# Side-chain chemistry at the binding site of ribonuclease VapC

This site on the bacterial ribonuclease VapC posed a mixed chemical problem: nonpolar side chains lay among arginines, asparagines and acidic residues, spread over helices and loops. A binder had to cover that surface without depriving its polar groups of partners. All structures and effects on binding described here were computed, and none was checked by experiment.

Target sequence: MYLLDTNVISETRQANRADGNVRAWLNTIDPAEMYTSAIVMMELERGVLGMERKDGQQGGILRRWLEEVVKPTFKDRILPIDETTAEICARLHIPDKSPENDAWIAATAKQHGLTLATRNIKDFDHSGVKLINPFETV

Starting minibinder, 71 residues: MSKKSKRKKNGVSIGELMFFLAIAMNEADKDPEFEKELDELFKKMGIKKAKSRYEAFEKLRKFFKEYLEEN

A model of the two together, with the target as the first chain:
């Protein structure tokens, strides 16, 4: 069972150059195996809001993708932050502070025993979370 | 019909549906290979080739919604 990071979910909107390994990997799982985090949803929403300010037409396309594809796919599998998440996240900042959003995402995955699917393995290799990079060969 | 979560519906996965819907929403006019890839998907779905981009998109949305409701 997997927690999908922002970069993996964002790949699903690539029209011409969607990574073949990500496509192949997504063909091996079903919606019930796919989780994400409230932090990932915030990052996606922030990206859509930014594009809506910059280019209303492209922003509208991204908004439709987020509302009509992403949210329905992950319905009831968008994991919140709670006190247990916070305790795990705090440990990821000791001895060396980690990037805040990455630490919350990793802590969510650890809390629920999920494998974190991300392009940025190196950003998480000190966290002790189970990792897969769907952009590399299966 | 199938009453539970399954990896594929008619040989079509959630990942394939997410990618094709995104292409239809975002870059269908800019991707000359889109119609070819979509025809292959519809063949897997057991659905007749769409006659227009609008029809293709509506068929994709219907299949996607049904797939998710079965989960």
């Amino acid at each position: 069972m997997y927690l999908l990071d922002t970069n993996v979910i964002s790949e699903t909107r690539q029209a011409n150059r969607a990574d073949g390994n990500v496509r192949a990997w997504l063909n091996t799982i079903d919606p019930a195996e796919m989780y994400t985090s409230a932090i990932v949803m915030m990052e996606l929403e922030r990206g859509v809001l930014g594009m809506e300010r910059k280019d209303g037409q492209q922003g509208g396309i991204l908004r439709r993708w987020l509302e009509e594809v992403v949210k329905p796919t992950f319905k009831d599998r968008i994991l919140p932050i709670d006190e247990t998440t916070a305790e795990i996240c705090a440990r990821l900042h000791i001895p060396d502070k980690s990037p805040e959003n990455d630490a919350w995402i990793a802590a969510t995955a650890k809390q629920h025993g999920l494998t974190l699917a991300t392009r940025n393995i190196k950003d998480f290799d000190h966290s002790g979370v189970k990792l897969i990079n769907p952009f590399e060969t299966v | 019909m199938s009453k539970k979560s399954k990896r594929k519906k008619n040989g079509v996965s959630i990942g394939e549906l997410m990618f094709f819907l995104a292409i239809a929403m975002n870059e269908a006019d800019k991707d000359p290979e889109f119609e070819k890839e979509l025809d292959e998907l519809f063949k897997k779905m057991g659905i007749k080739k769409a006659k227009s981009r609008y029809e293709a998109f509506e068929k994709l949305r219907k299949f996607f919604k049904e797939y998710l409701e079965e989960n």

Each round altered the parent, meaning the best design up to that point, and only improvements were carried forward. Residues belong to the binder unless marked as the target's.

## Helix 1 and the N-terminal loop

Round 1 made the change Ala22Glu in helix 1, where alanine rested against target Arg13. Predicted affinity fell far below the parent's. No reliable binding arrangement emerged, suggesting that there was too little room for glutamate, despite the positive charge nearby.

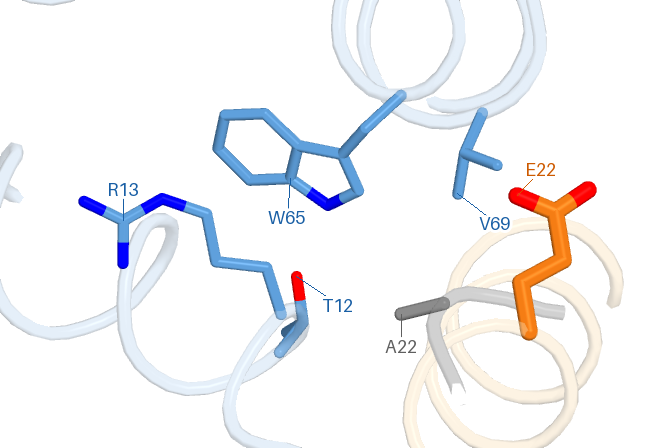
Ala22Glu overlaid on the parent's pose, with the old side chain gray, the new one orange, and target Thr12, Arg13, Trp65 and Val69 blue. Throughout, dashed lines are the polar contacts of just the one model drawn; the description keeps to bonds found in a majority of the models.

In round 2, Arg7His replaced a loop residue that grazed target Asp30. The modeled association was about as strong as the parent's. Histidine lay more fully against that aspartate, apparently without net benefit.

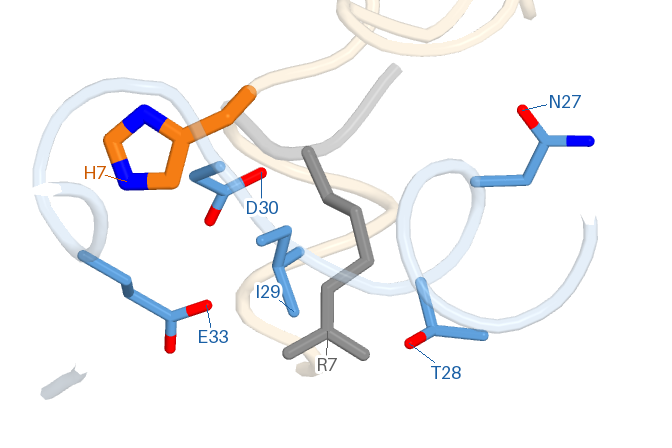
Arg7His beside target Asn27, Thr28, Ile29 and Asp30.

Round 3, Lys6Glu, reversed the charge of another loop residue that brushed target Asp30. The variant was predicted to bind about as well. Glutamate kept the marginal contact, and Leu68 gained one with target Pro31. Charge at position 6 seemed unimportant.

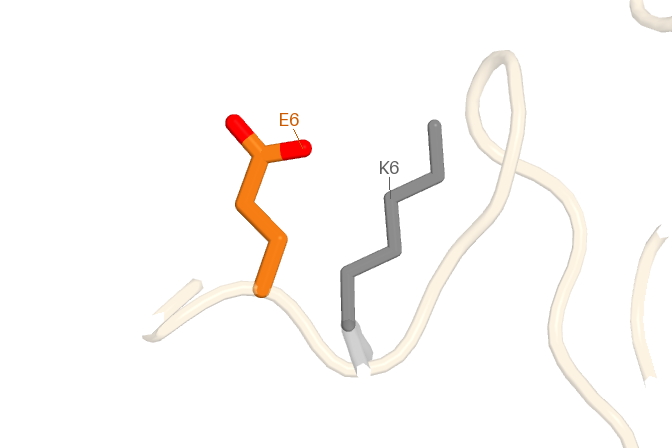
Lys6Glu, with the parent overlaid on the new pose and no target residue close enough to draw.

Round 4 introduced Glu16Arg in helix 1, where glutamate lay against target Asn27. The mutant was expected to bind less avidly than the parent. It could not be placed with confidence, perhaps because added positive charge suited this arginine-rich surface poorly.

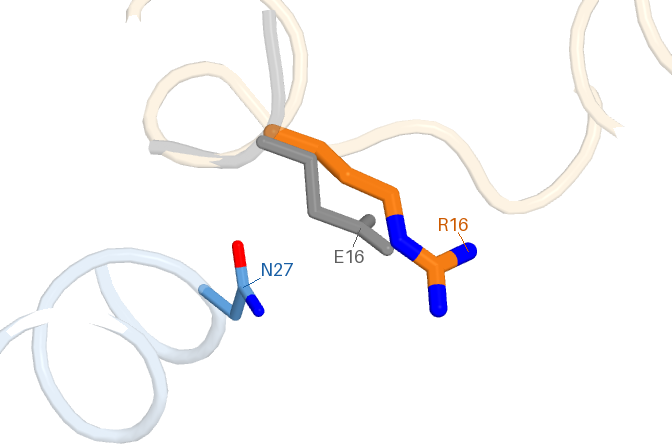
Glu16Arg beside target Asn27.

Round 5 modeled Lys6Met, again replacing the lysine at the edge of target Asp30. Predicted binding appeared unaffected. Methionine skimmed target Thr28 and Asp30, and Glu16 gained a backbone hydrogen bond with target Asn27. Position 6 was probably too peripheral to matter much.

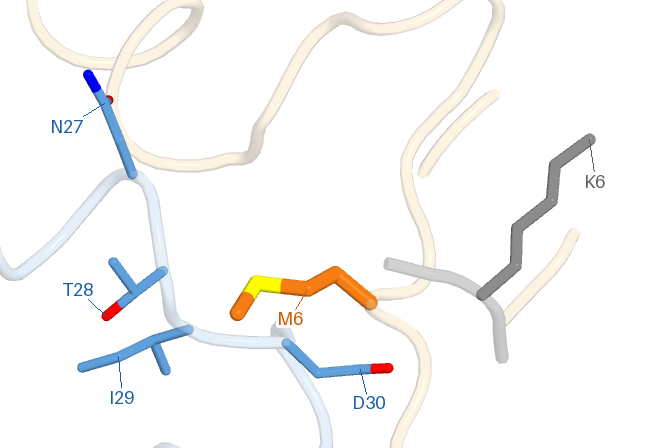
Lys6Met near target Thr28 and Asp30, with the parent overlaid on the new pose.

Round 6 evaluated Ser13Gln, at a loop serine that touched and hydrogen-bonded to target Asn27. The change badly hurt predicted binding, and no dependable complex resulted. Glutamine can also form hydrogen bonds, but was probably too long for the spacing here.

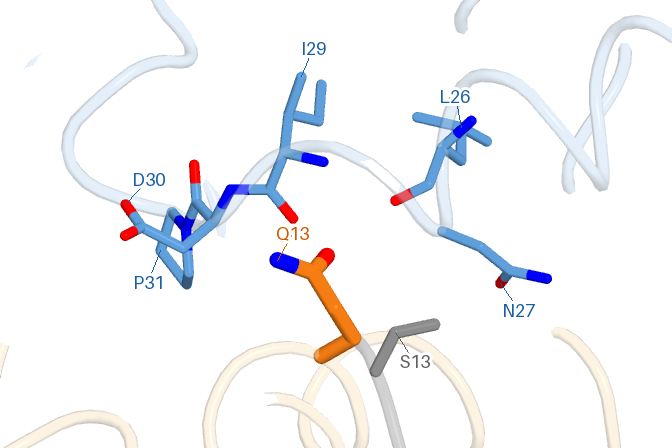
Ser13Gln overlaid on the parent's pose near target Leu26, Asn27 and Pro31.

## Helices 1 and 3 and their surroundings

Round 7 considered Phe19Met + Phe64Leu. Phe19 in helix 1 had contacted target Thr12, Ala18, Arg23 and Leu26, while Phe64 in helix 3 met target Val69. Predicted affinity rose, and this variant became the parent.

Met19 kept those contacts except target Leu26, and Leu64 only brushed target Val69 and Thr73. Elsewhere, Ile14 reached target Met34 and Phe57 reached target Glu68, while Leu68 left target Pro72. Removing bulky rings may have let the helices settle differently, but neither change could be credited alone.

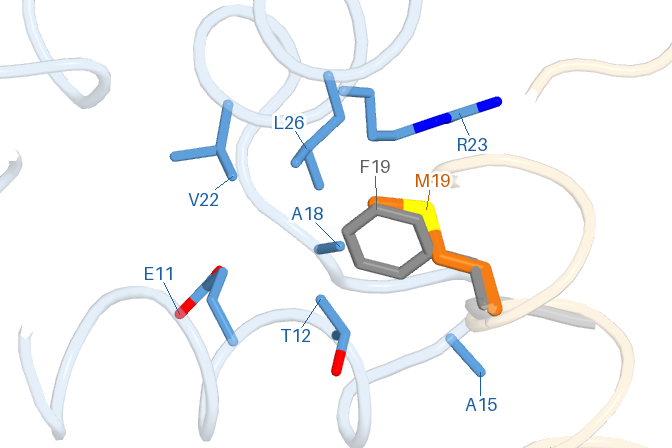
Phe19Met among target Thr12, Ala18, Arg23 and Leu26.

In round 8, Phe57Glu replaced a helix 3 ring lying across target Arg64, Glu68 and Val69. The modeled association was far weaker than the parent's, with no well-defined geometry. The change probably both removed nonpolar cover and brought a repelling charge toward target Glu68.

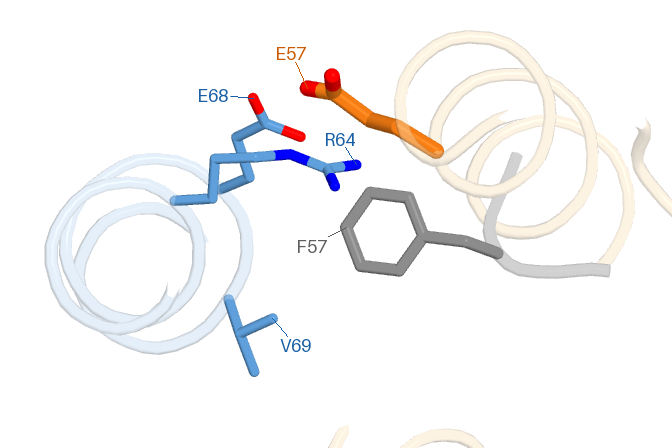
Phe57Glu overlaid on the parent's pose beside target Arg64, Glu68 and Val69.

Round 9 combined Arg7Leu + Leu21Val. In this parent, Arg7 lay against target Thr28 and Asp30 and hydrogen-bonded to the threonine's backbone, while Leu21 in helix 1 touched target Val69. The variant was predicted to bind worse, and its placement was uncertain. Leucine's inability to make that hydrogen bond, valine's shorter reach, or both could have been responsible.

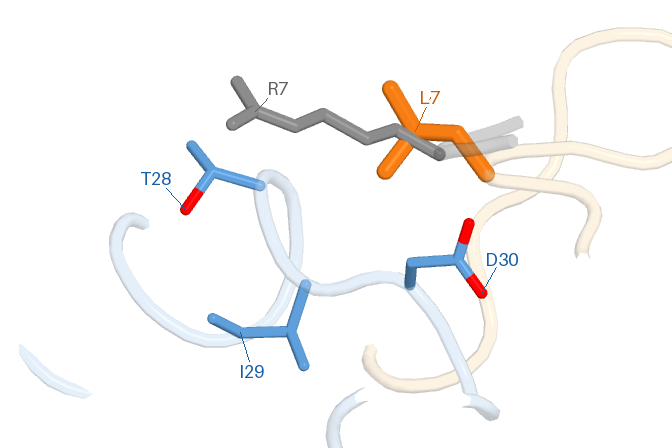
Arg7Leu beside target Thr28, Ile29 and Asp30.

Round 10, Arg7Lys + Glu37Ala, altered the same arginine and a helix 2 glutamate with no consistent target contact. The mutant was expected to bind far less avidly than the parent, and yielded no trustworthy complex. Keeping the loop's positive charge was not enough, although the cost could have come from either change.

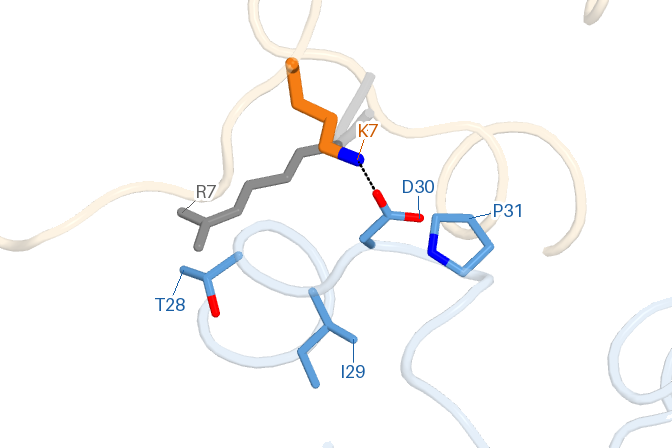
Arg7Lys beside target Thr28, Ile29, Asp30 and Pro31.

Round 11 modeled Met25Leu in helix 1, where methionine leaned on target Arg64 and Trp65. It appeared to enhance predicted binding and was carried forward. Leucine kept the same partners, while Met18 lost touch with target Val69, so the contacts did not explain the gain. A less flexible side chain may have cost less to immobilize.

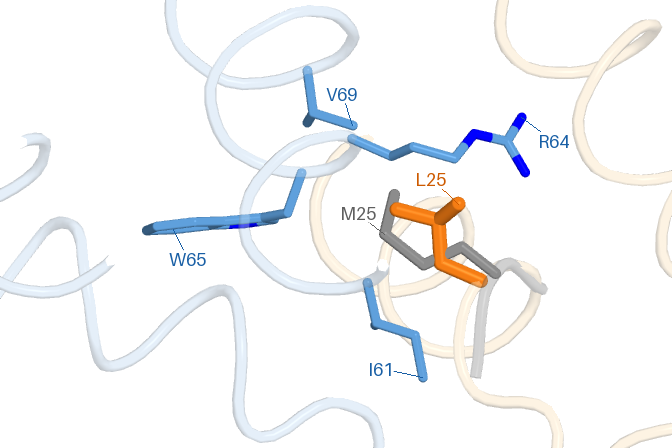
Met25Leu against target Ile61, Arg64, Trp65 and Val69.

Round 12 evaluated Tyr54Glu, at a helix 3 position without lasting target contact. It severely hurt computed binding and left no reliable arrangement. Direct contacts offered no explanation, but the tyrosine may have supported the binder's own fold.

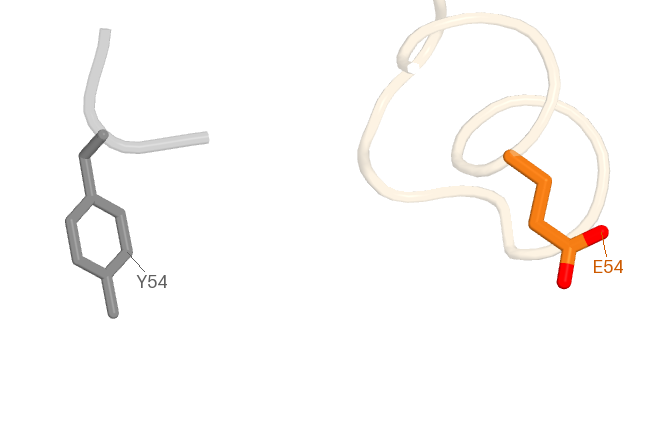
Tyr54Glu overlaid on the parent's pose, with no target residue close enough to draw.

Round 13 considered Ser5Arg + Ala22Trp. The loop serine had touched and hydrogen-bonded to target Asp30, and the alanine had met target Arg13. Predicted affinity dropped far below the parent's, and the binder could not be positioned reliably. Crowding at position 22 would agree with round 1, though losing the serine might also have contributed.

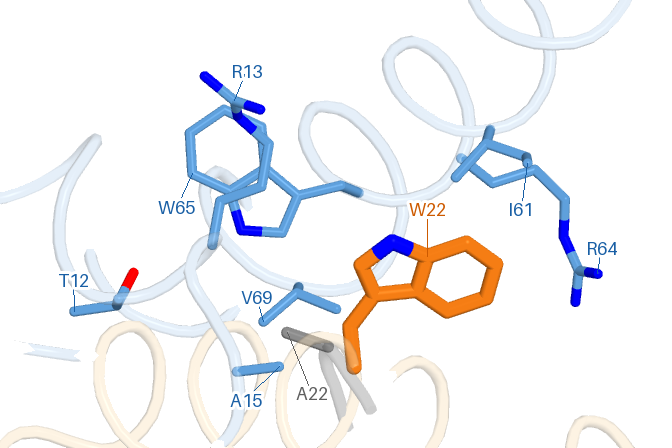
Ala22Trp overlaid on the parent's pose among target Thr12, Arg13, Trp65 and Val69.

## The middle of helix 1 and the start of helix 3

In round 14, Met19Phe restored the original ring where methionine now contacted only target Arg23. The modeled association was about as strong as the parent's, so methionine stayed. Phenylalanine added target Thr12, Ala18 and Leu26 to no evident advantage. This hinted that round 7 owed more to Phe64Leu, although the parent had since changed.

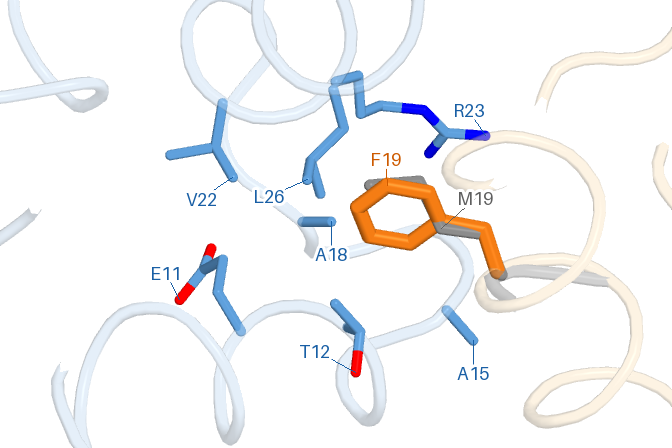
Met19Phe among target Thr12, Ala18, Arg23 and Leu26.

Round 15, Met19Tyr, replaced the same methionine beside target Arg23. The variant was predicted to bind about equally well. Tyrosine lay against target Arg17 and Arg23 and hydrogen-bonded to the former, perhaps merely replacing a bond to water.

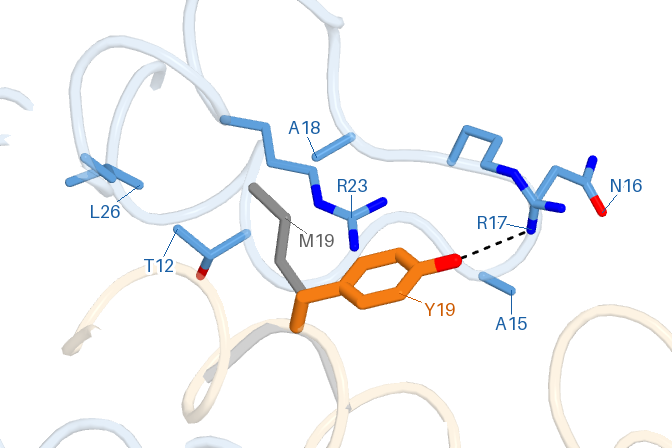
Met19Tyr near target Arg17, Ala18 and Arg23.

Round 16 introduced Leu21Tyr at the contact with target Val69. The mutant was expected to bind much less avidly than the parent. No convincing complex formed in the model, suggesting that a large ring with a polar tip fitted this spot poorly.

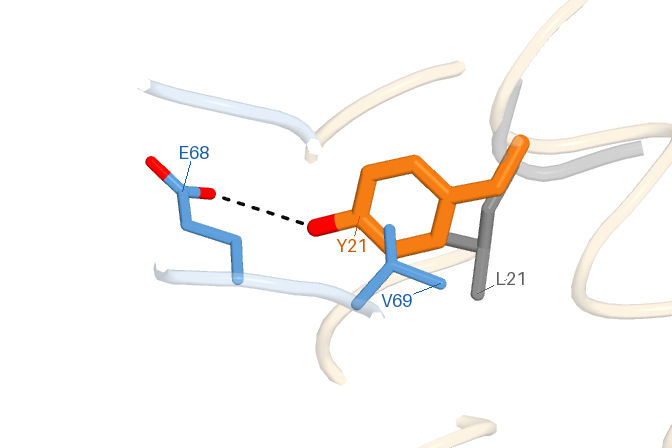
Leu21Tyr beside target Glu68 and Val69.

Round 17 modeled Met18Ser, where methionine reached from helix 1 to target Thr12 and Thr73. It appeared to impair predicted binding greatly, leaving the placement unresolved. Serine was probably too short and polar to fill the space between those threonines.

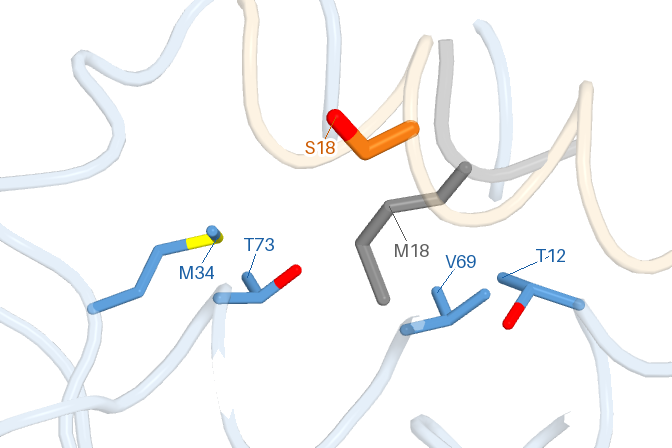
Met18Ser among target Thr12, Met34, Val69 and Thr73.

Round 18 evaluated Glu55Lys, at a helix 3 residue with no persistent target partner. It neither helped nor hurt predicted binding appreciably. Lysine found no steady partner either, consistent with a position facing solvent.

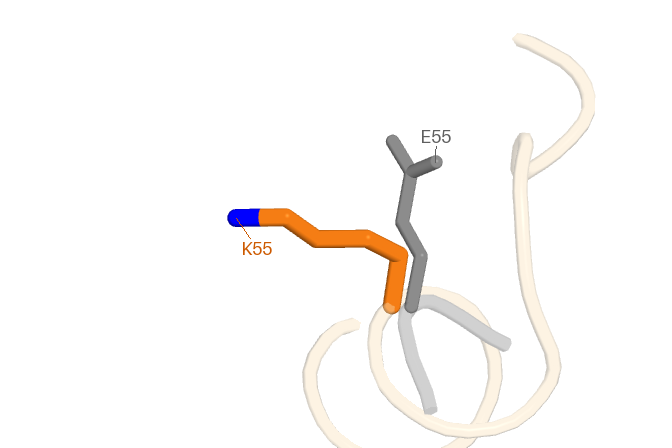
Glu55Lys, with no target residue close enough to draw.

Round 19 considered Ile23Gly in helix 1, where isoleucine pressed against target Ala15. Predicted affinity rose above the parent's, and the change was kept. Glycine scarcely reached that alanine, but Asp31 gained a hydrogen bond to target Asn16. Although glycine usually destabilizes helices, removing the branched side chain may have let the binder approach this target loop more comfortably.

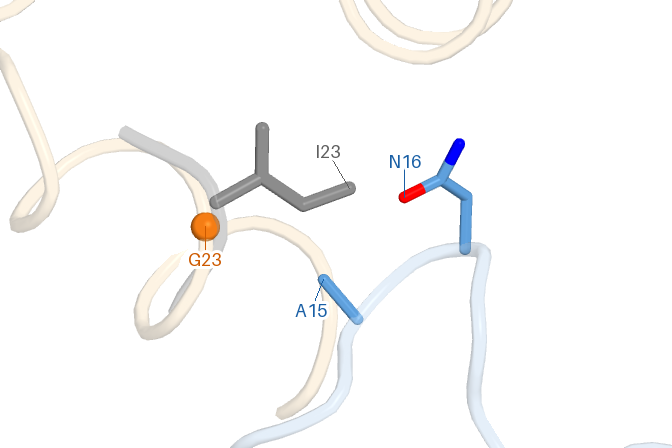
Ile23Gly beside target Ala15 and Asn16.

## The whole interface

The best design overall carried Phe19Met + Ile23Gly + Met25Leu + Phe64Leu and ranked far above the start in predicted binding, with a confidently modeled interface.

Its sequence: MSKKSKRKKNGVSIGELMMFLAGALNEADKDPEFEKELDELFKKMGIKKAKSRYEAFEKLRKFLKEYLEEN

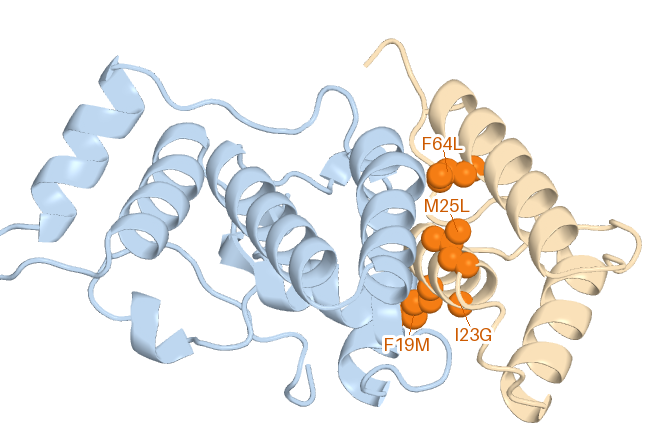
The final complex, with the target pale blue, the binder pale orange, and side chains that differ from the start as orange spheres.

The predictions favored a nonpolar face on helix 1: a long side chain at 18 against target Thr12 and Thr73, leucine at 21 against target Val69, and leucine at 25 against target Arg64 and Trp65. Small residues suited positions 22 and 23, opposite target Arg13 and Ala15, while position 19 accepted methionine, phenylalanine or tyrosine. Phe57 covered target Glu68 and Val69. Ile14, Tyr67, Leu68 and Asn71 gathered around target Pro31 but were never varied.

Polar contacts bordered this face. Ser5, Arg7 and Ser13 hydrogen-bonded to target Asp30, Thr28 and Asn27, respectively. Asp29 and Asp31 formed salt bridges with target Arg17, as Arg61 did with target Glu68, though their contributions were not tested. Positions 6 and 55 tolerated charge reversal.

The predictions disfavored glutamate at 22, 54 or 57, arginine at 16, tyrosine at 21, glutamine at 13 and serine at 18. Overall, they favored closely sized nonpolar side chains within a polar rim, and extra contacts alone did not ensure a better design.